# Substitutions in a minibinder against a lipocalin-like protein

The target was a lipocalin-like domain-containing protein from Cyclobacteriaceae.

Target sequence: MKRPTLIYLLGMFLSSCALLEDNNSQVSTEVRNSSELTEILTSATGLSIITFIEDGRDKTSQFSGYIFSFNTDGSVRASLNGIDISGTYRVFRDDGRLELEMDFPLNSPLYELDDDWYFESKTSDTLSFEDSGDRLVFQF

Starting binder sequence: NLRFRLKFVNRQLRLLYRAYPRDREVRYYYYEIKRFKRFYKRTRRYSFYELRRLRRAVDYLKRRLGQ

Predicted complex (target, then binder):
């Protein structure tokens, strides 16, 4: 009987899909507008960068140890070893997309964050952005 | 290098757009640099002429707007 292979493949796919589905236990929550995204950023006690990919290169380690604080006055502060680097940010919707614009000094180690970052998703412990294939993920 | 020049032009147009969001030319070039950046990041190709044009547009806009 030539049907055992089909049953095996279906079972294998279901097992793989179940593992992938379970690995997505951090369910995305809806972020509807700029006010909600701003509240998420400003309510965090500190954010770490856990993913930074630029031009296809993983540069996450360049941001190791920085803690980011977003303030209601439009300032953002990155702290490492008691040294602060200050920037500014805006959150807005443009043509149907939520954006985080960040300005950091271009002569600082954070200059690669100075860009327009399009909101992608939020989970219980992450906040994800993309920019034409570049990726930026904060962790709460 | 190209990355730094691109960020400089993008930052200048972002600041101009923030200050003058209803100016037609500011809006035009603000979206032009976004389109340029998107094309470059997706293809790894770009026009030096176009980047120079956008850089010159920043200088023009700053003069016109008293910046």

All structures and outcomes reported here were computed, and none was measured experimentally.

## 1. N10V + R14S + Y31N

The mutant N10V + R14S + Y31N was a far poorer predicted binder than the starting design, which remained the parent sequence. In the binder's first helix, Asn10 had hydrogen-bonded to target Asp115 and Asp116, and Arg14 had formed salt bridges with Asp103, Asp114 and Asp116. Tyr31, in the second helix, had hydrogen-bonded to target Asp94. The mutant could not be placed reliably, plausibly because its smaller, uncharged side chains complemented this acidic surface poorly.

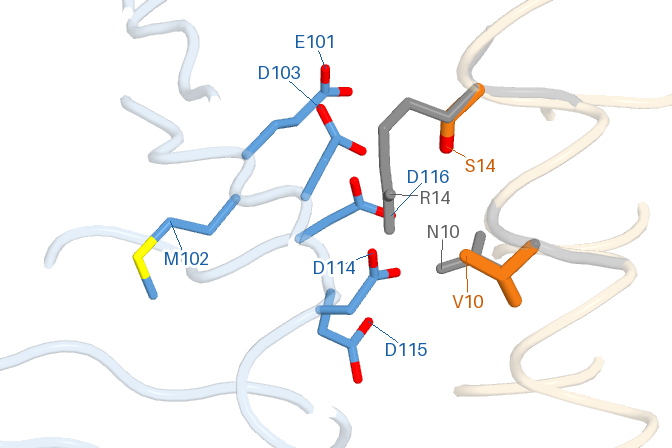
R14S and N10V overlaid on the parent pose near target Asp103 and Asp114 to Asp116, with old side chains gray, new ones orange and target residues blue. Throughout, dashed lines are the polar contacts of just the one model drawn; the text counts only contacts that most of the models share.

## 2. K7R

K7R left the modelled interface about as good as before and was not retained. Binder Lys7, in the first helix, had paired with target Asp115 and hydrogen-bonded to the backbone of Glu112 and Asp114. Arginine paired with Glu54 instead and still lay against Tyr111 and Glu112, an apparently even exchange.

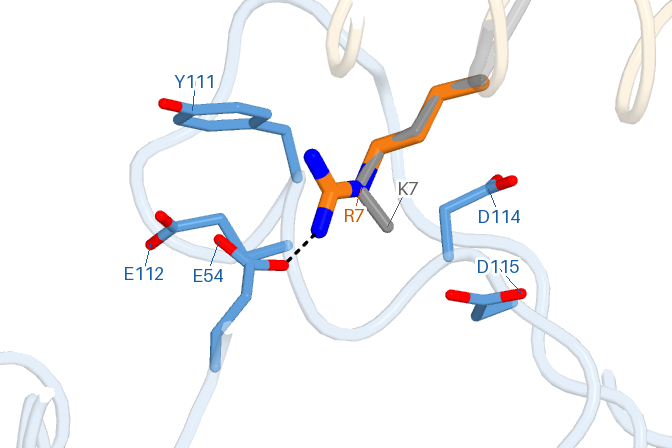
K7R with target Glu54, Tyr111, Glu112, Asp114 and Asp115.

## 3. Y30W + Y31L + K41Y

With Y30W + Y31L + K41Y, the modelled interface deteriorated, and the parent sequence was kept. These second-helix substitutions removed the tyrosine hydroxyls available to target Glu101 and Asp94, and the positive charge that had engaged Asp115, Asp131 and Asp134. The binding geometry became uncertain, and no single loss could be blamed.

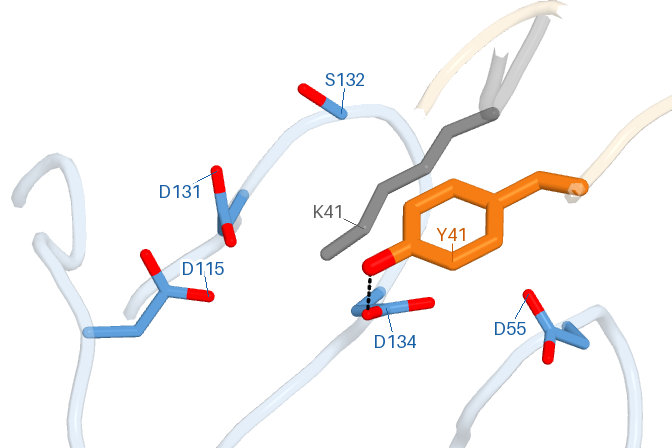
K41Y with target Asp55, Asp115, Asp131, Ser132 and Asp134.

## 4. F8Y

Predicted binding was essentially unchanged by F8Y, which was not adopted. Binder Phe8, in the first helix, had only grazed target Leu106, and tyrosine found no lasting partner. The position appeared peripheral.

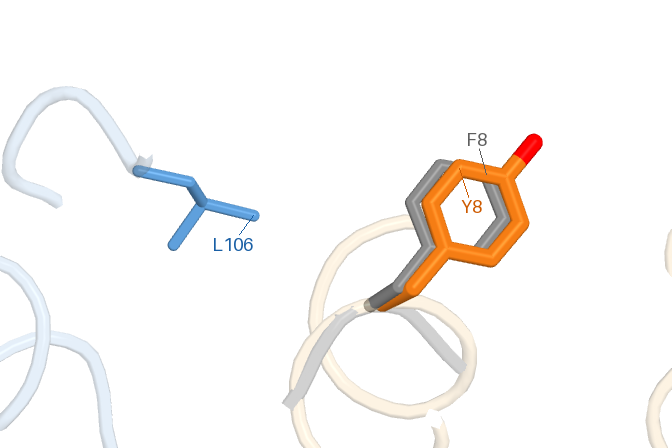
F8Y beside target Leu106.

## 5. R11I + R44G

R11I + R44G gave a poorer predicted binder and was set aside. Binder Arg11, in the first helix, had paired with target Asp114 and hydrogen-bonded to the Phe104 backbone, while the loop residue Arg44 had bonded to the Asp55 backbone. Neither isoleucine nor glycine can donate a side-chain hydrogen bond, which may explain why no dependable pose emerged.

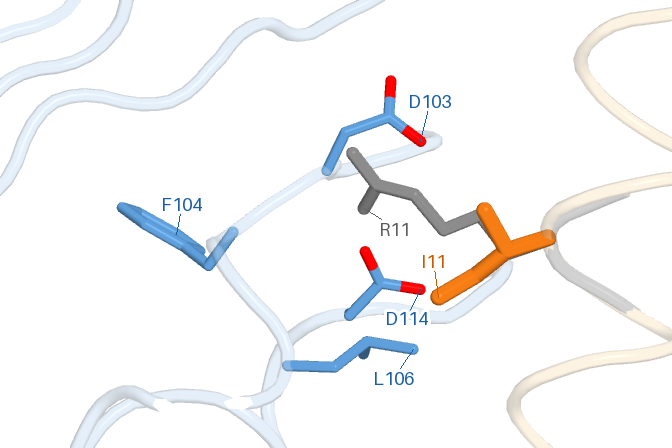
R11I overlaid on the parent pose, with target Asp103, Phe104, Leu106 and Asp114.

## 6. R3K + K7R + R18E

The modelled interface deteriorated with R3K + K7R + R18E, leaving the parent sequence in place. In the first helix, binder Arg3 had paired with target Glu54 and Asp55, and Arg18 with Glu101 and Asp103, despite lying near the positive Arg90. The mutant's placement was unreliable. K7R had been tolerated alone, and repulsion of the new glutamate by target carboxylates was a plausible but unisolated cause.

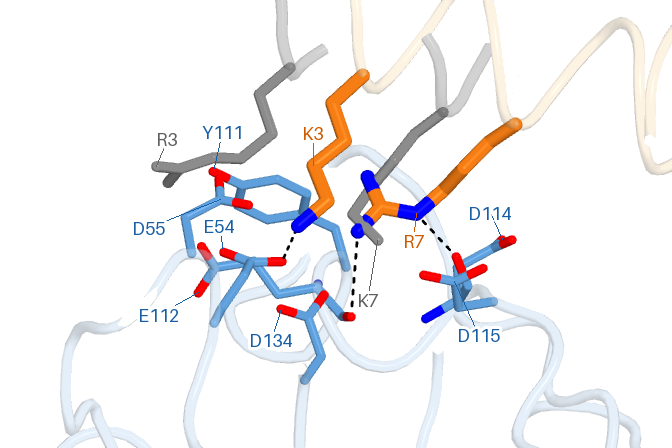
K7R and R3K with target Glu54, Asp55, Tyr111, Glu112 and Asp115.

## 7. R3N + Y30Q

R3N + Y30Q was a poorer predicted binder and was discarded. Asparagine could not reproduce the salt bridges from binder Arg3 to target Glu54 and Asp55, and glutamine replaced the tyrosine that had hydrogen-bonded to Glu101. Either change might have left the complex without a well-defined arrangement.

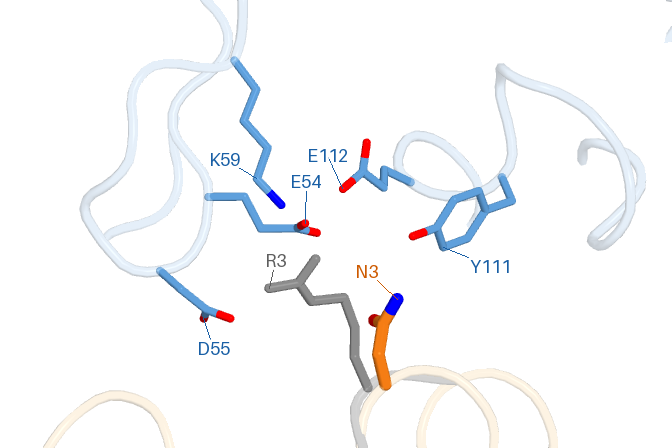
R3N overlaid on the parent pose, with target Glu54, Asp55, Lys59, Tyr111 and Glu112.

## 8. Y17H + R38D

With Y17H + R38D, the modelled interface improved greatly, and this mutant became the parent sequence. Binder Tyr17, in the first helix, had lacked a consistent partner, whereas histidine hydrogen-bonded to target Arg90. In the second helix, Arg38 had only brushed target Ser132, whereas aspartate hydrogen-bonded to it. Binder Arg14 also gained a bond to the target Met102 backbone. Both new side chains can accept hydrogen bonds, which probably suited these donors, although their contributions were not separated.

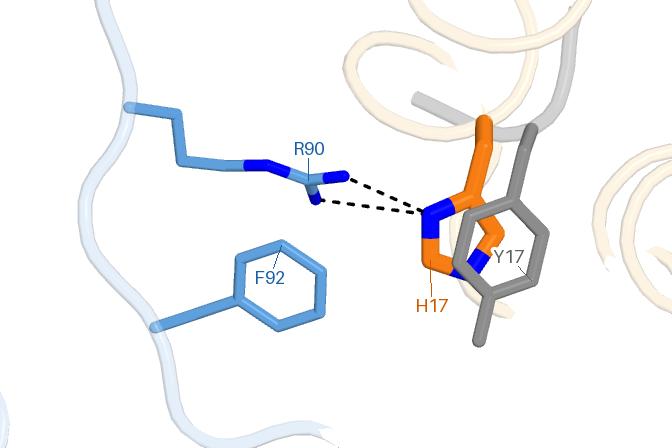
Y17H with target Arg90 and Phe92.

## 9. R3K

R3K produced a better predicted binder and was carried forward. Binder Arg3 had paired with target Glu54 and Asp55. Lysine kept Glu54, exchanged Asp55 for Glu112 and rested against Tyr111, while binder Lys7 gained contact with Leu106. This closer fit apparently outweighed the proximity of the positive target Lys59 and a shift of binder Lys41 from Asp115 and Asp131 to Asp55.

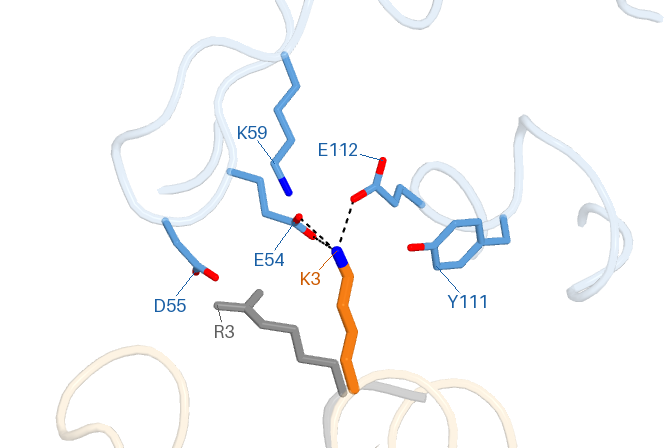
R3K with target Glu54, Asp55, Lys59, Tyr111 and Glu112.

## 10. K7N + Y31R

K7N + Y31R was a much poorer predicted binder, so the parent sequence stood. Asparagine at binder position 7 lost the Asp115 salt bridge, the backbone hydrogen bonds and the contacts with target Leu106, Tyr111 and Glu112. Binder Arg31 replaced a hydrogen bond to Asp94 with a salt bridge. The contacts therefore suggested position 7 as the likelier cause.

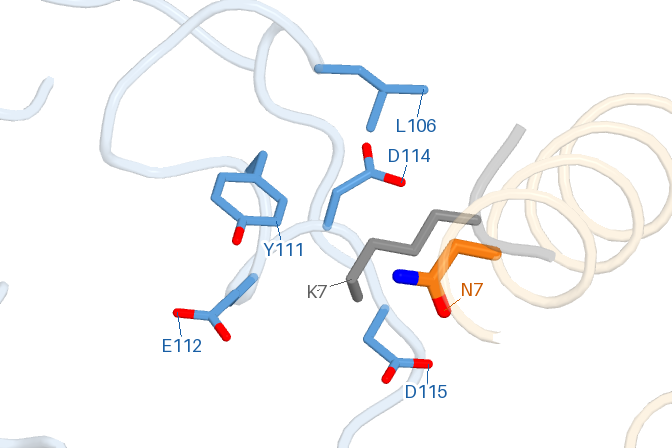
K7N with target Leu106, Tyr111, Glu112, Asp114 and Asp115.

## 11. R14H

The modelled interface deteriorated sharply with R14H, which was not kept. Binder Arg14 had formed salt bridges with target Asp103, Asp114 and Asp116 and reached the Met102 backbone. The shorter, largely neutral histidine touched Glu101 but hydrogen-bonded only to Asp116, and binder Asn10 lost its bonds to Asp115 and Asp116. In this background, salt bridges gained by binder Lys34 and Lys41 apparently did not compensate.

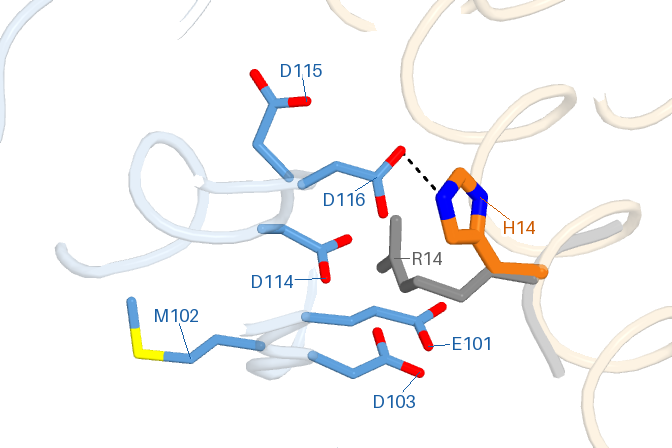
R14H with target Glu101 to Asp103 and Asp114 to Asp116.

## 12. N10H + R14H + R44K

N10H + R14H + R44K yielded a poorer predicted binder and was dropped. Binder His10 hydrogen-bonded to target Asp116 but, unlike asparagine, only rested against Asp115. His14 bonded to Asp103 and Asp116 without arginine's salt bridges, and Lys44 preserved the pairing with Asp55. Binder Lys7 also lost its bond to the Glu112 backbone. The deficit was smaller than with R14H alone, possibly because His14 now engaged Asp103.

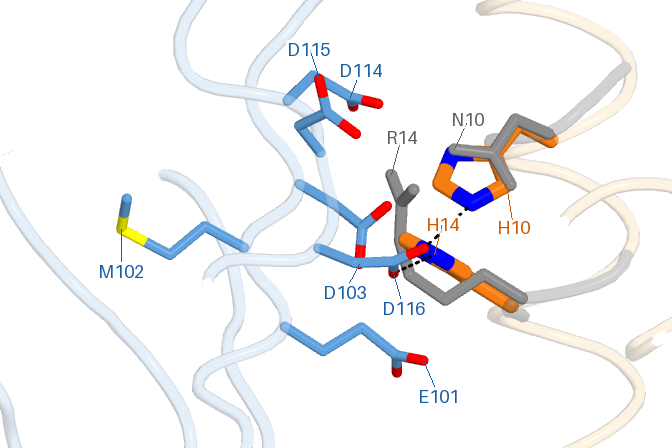
R14H and N10H with target Glu101, Asp103 and Asp114 to Asp116.

## 13. R14Q + Y30A

With R14Q + Y30A, the modelled interface deteriorated severely, and the parent sequence was retained. Binder Tyr30 had lain against target Phe92 and hydrogen-bonded to Glu101, while Arg14 had engaged the central aspartates. The mutant adopted another pose, with Gln14 against target Tyr111 and Ala30 just reaching Leu106, suggesting that the original residues had helped to orient the helices.

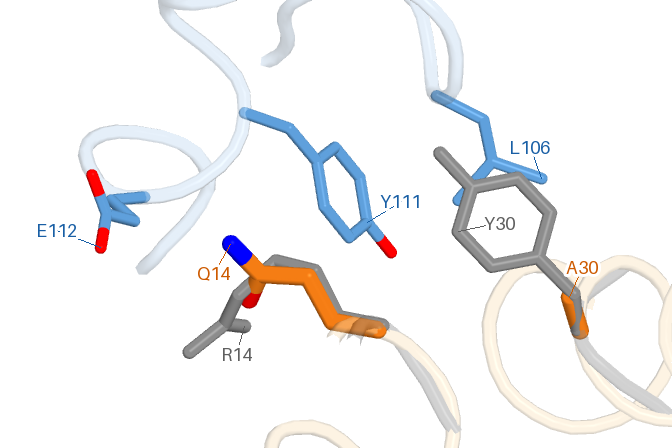
R14Q and Y30A with target Leu106, Tyr111 and Glu112, the parent binder overlaid on the new pose.

## 14. R11H

R11H made no appreciable difference to predicted binding and was not adopted. Binder Arg11 had paired with target Asp114, touched Leu106 and bonded to the Phe104 backbone. Histidine instead hydrogen-bonded to Asp114 and lay against Asp103, so a full positive charge seemed dispensable here.

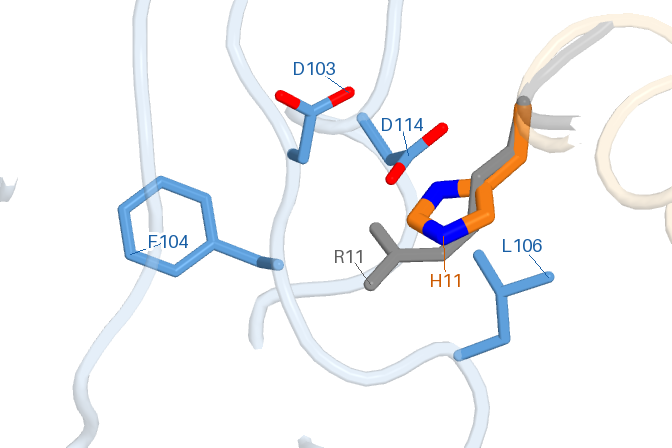
R11H with target Asp103, Phe104, Leu106 and Asp114.

## 15. Y30T

Y30T was a far poorer predicted binder and was rejected. Threonine reproduced neither the contact with target Phe92 nor the hydrogen bond to Glu101, and binder His17 lost its bond to Arg90. Tyrosine's combination of a ring and a far-reaching hydroxyl probably mattered, consistent with the earlier mutants at this position.

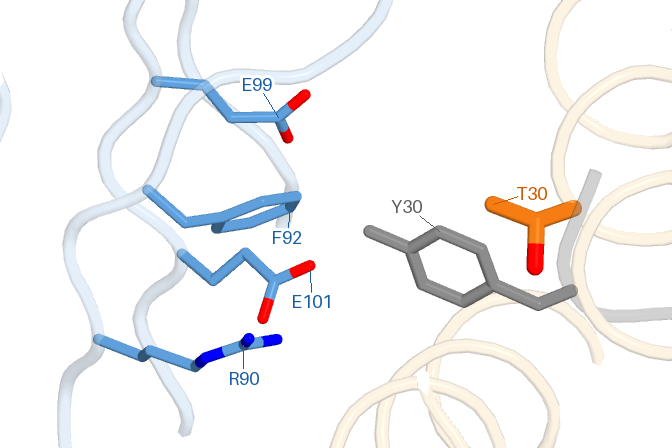
Y30T with target Arg90, Phe92, Glu99 and Glu101.

## 16. R11H + R14H + R44K

The modelled interface improved with R11H + R14H + R44K, which became the parent sequence. In place of the arginine salt bridges, binder His11 hydrogen-bonded to target Asp103 and Asp114, and His14 to Asp103 and Asp116. His11 also touched Leu106, and Lys44 maintained the pairing with Asp55. Binder Lys34 and Lys41 gained salt bridges to Asp116 and Asp115, respectively, although Lys41 released Asp55 and Asn10 released Asp115.

Individually, R11H had been neutral and R14H strongly unfavorable. The histidines, a helical turn apart, may have fitted the aspartate cluster best as a pair, but R44K was never tested alone and could have contributed.

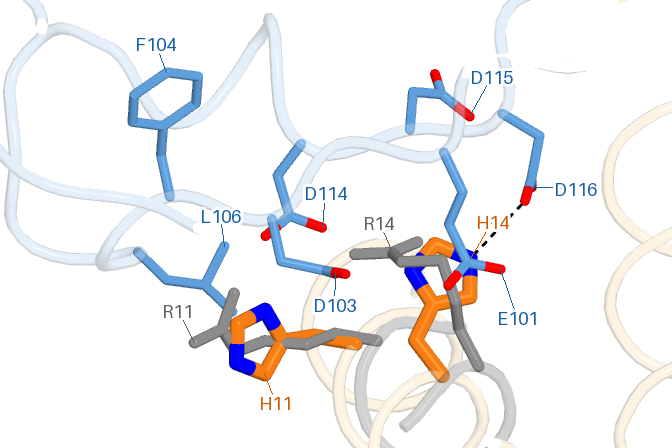
R14H and R11H with target Glu101, Asp103, Leu106 and Asp114 to Asp116.

## Final design and preferences of the target

The best design overall carried R3K + R11H + R14H + Y17H + R38D + R44K. It was a far better predicted binder than the starting design, and its interface was modelled with confidence.

Final binder sequence: NLKFRLKFVNHQLHLLHRAYPRDREVRYYYYEIKRFKDFYKRTKRYSFYELRRLRRAVDYLKRRLGQ

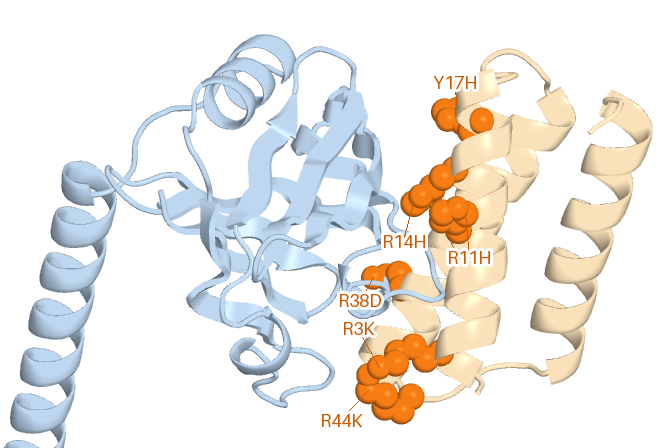
The final complex, with the target pale blue, the binder pale orange and side chains that differ from the start as orange spheres.

The predictions favored positive side chains along much of this acidic surface. Binder Lys3 and Lys7 served the region around target Glu112, and Arg18 paired with Glu101 and Asp103. Lys34, Lys37 and Lys41 spanned the carboxylates from Asp94 to Asp134, and Lys44 met Asp55.

More specific preferences were tyrosine at binder position 30, facing target Glu101, and hydrogen-bond donors at positions 10, 11 and 14, facing the central aspartates. Tyr31 supplied a hydrogen bond to target Asp94. Acceptors at binder positions 17 and 38 were jointly favored opposite target Arg90 and Ser132.

The predictions argued against replacing binder Tyr30 or introducing His14 while Arg11 remained. Combinations that shortened Lys7, removed the donors at positions 11 and 44, or reversed the charge of Arg18 also fared poorly.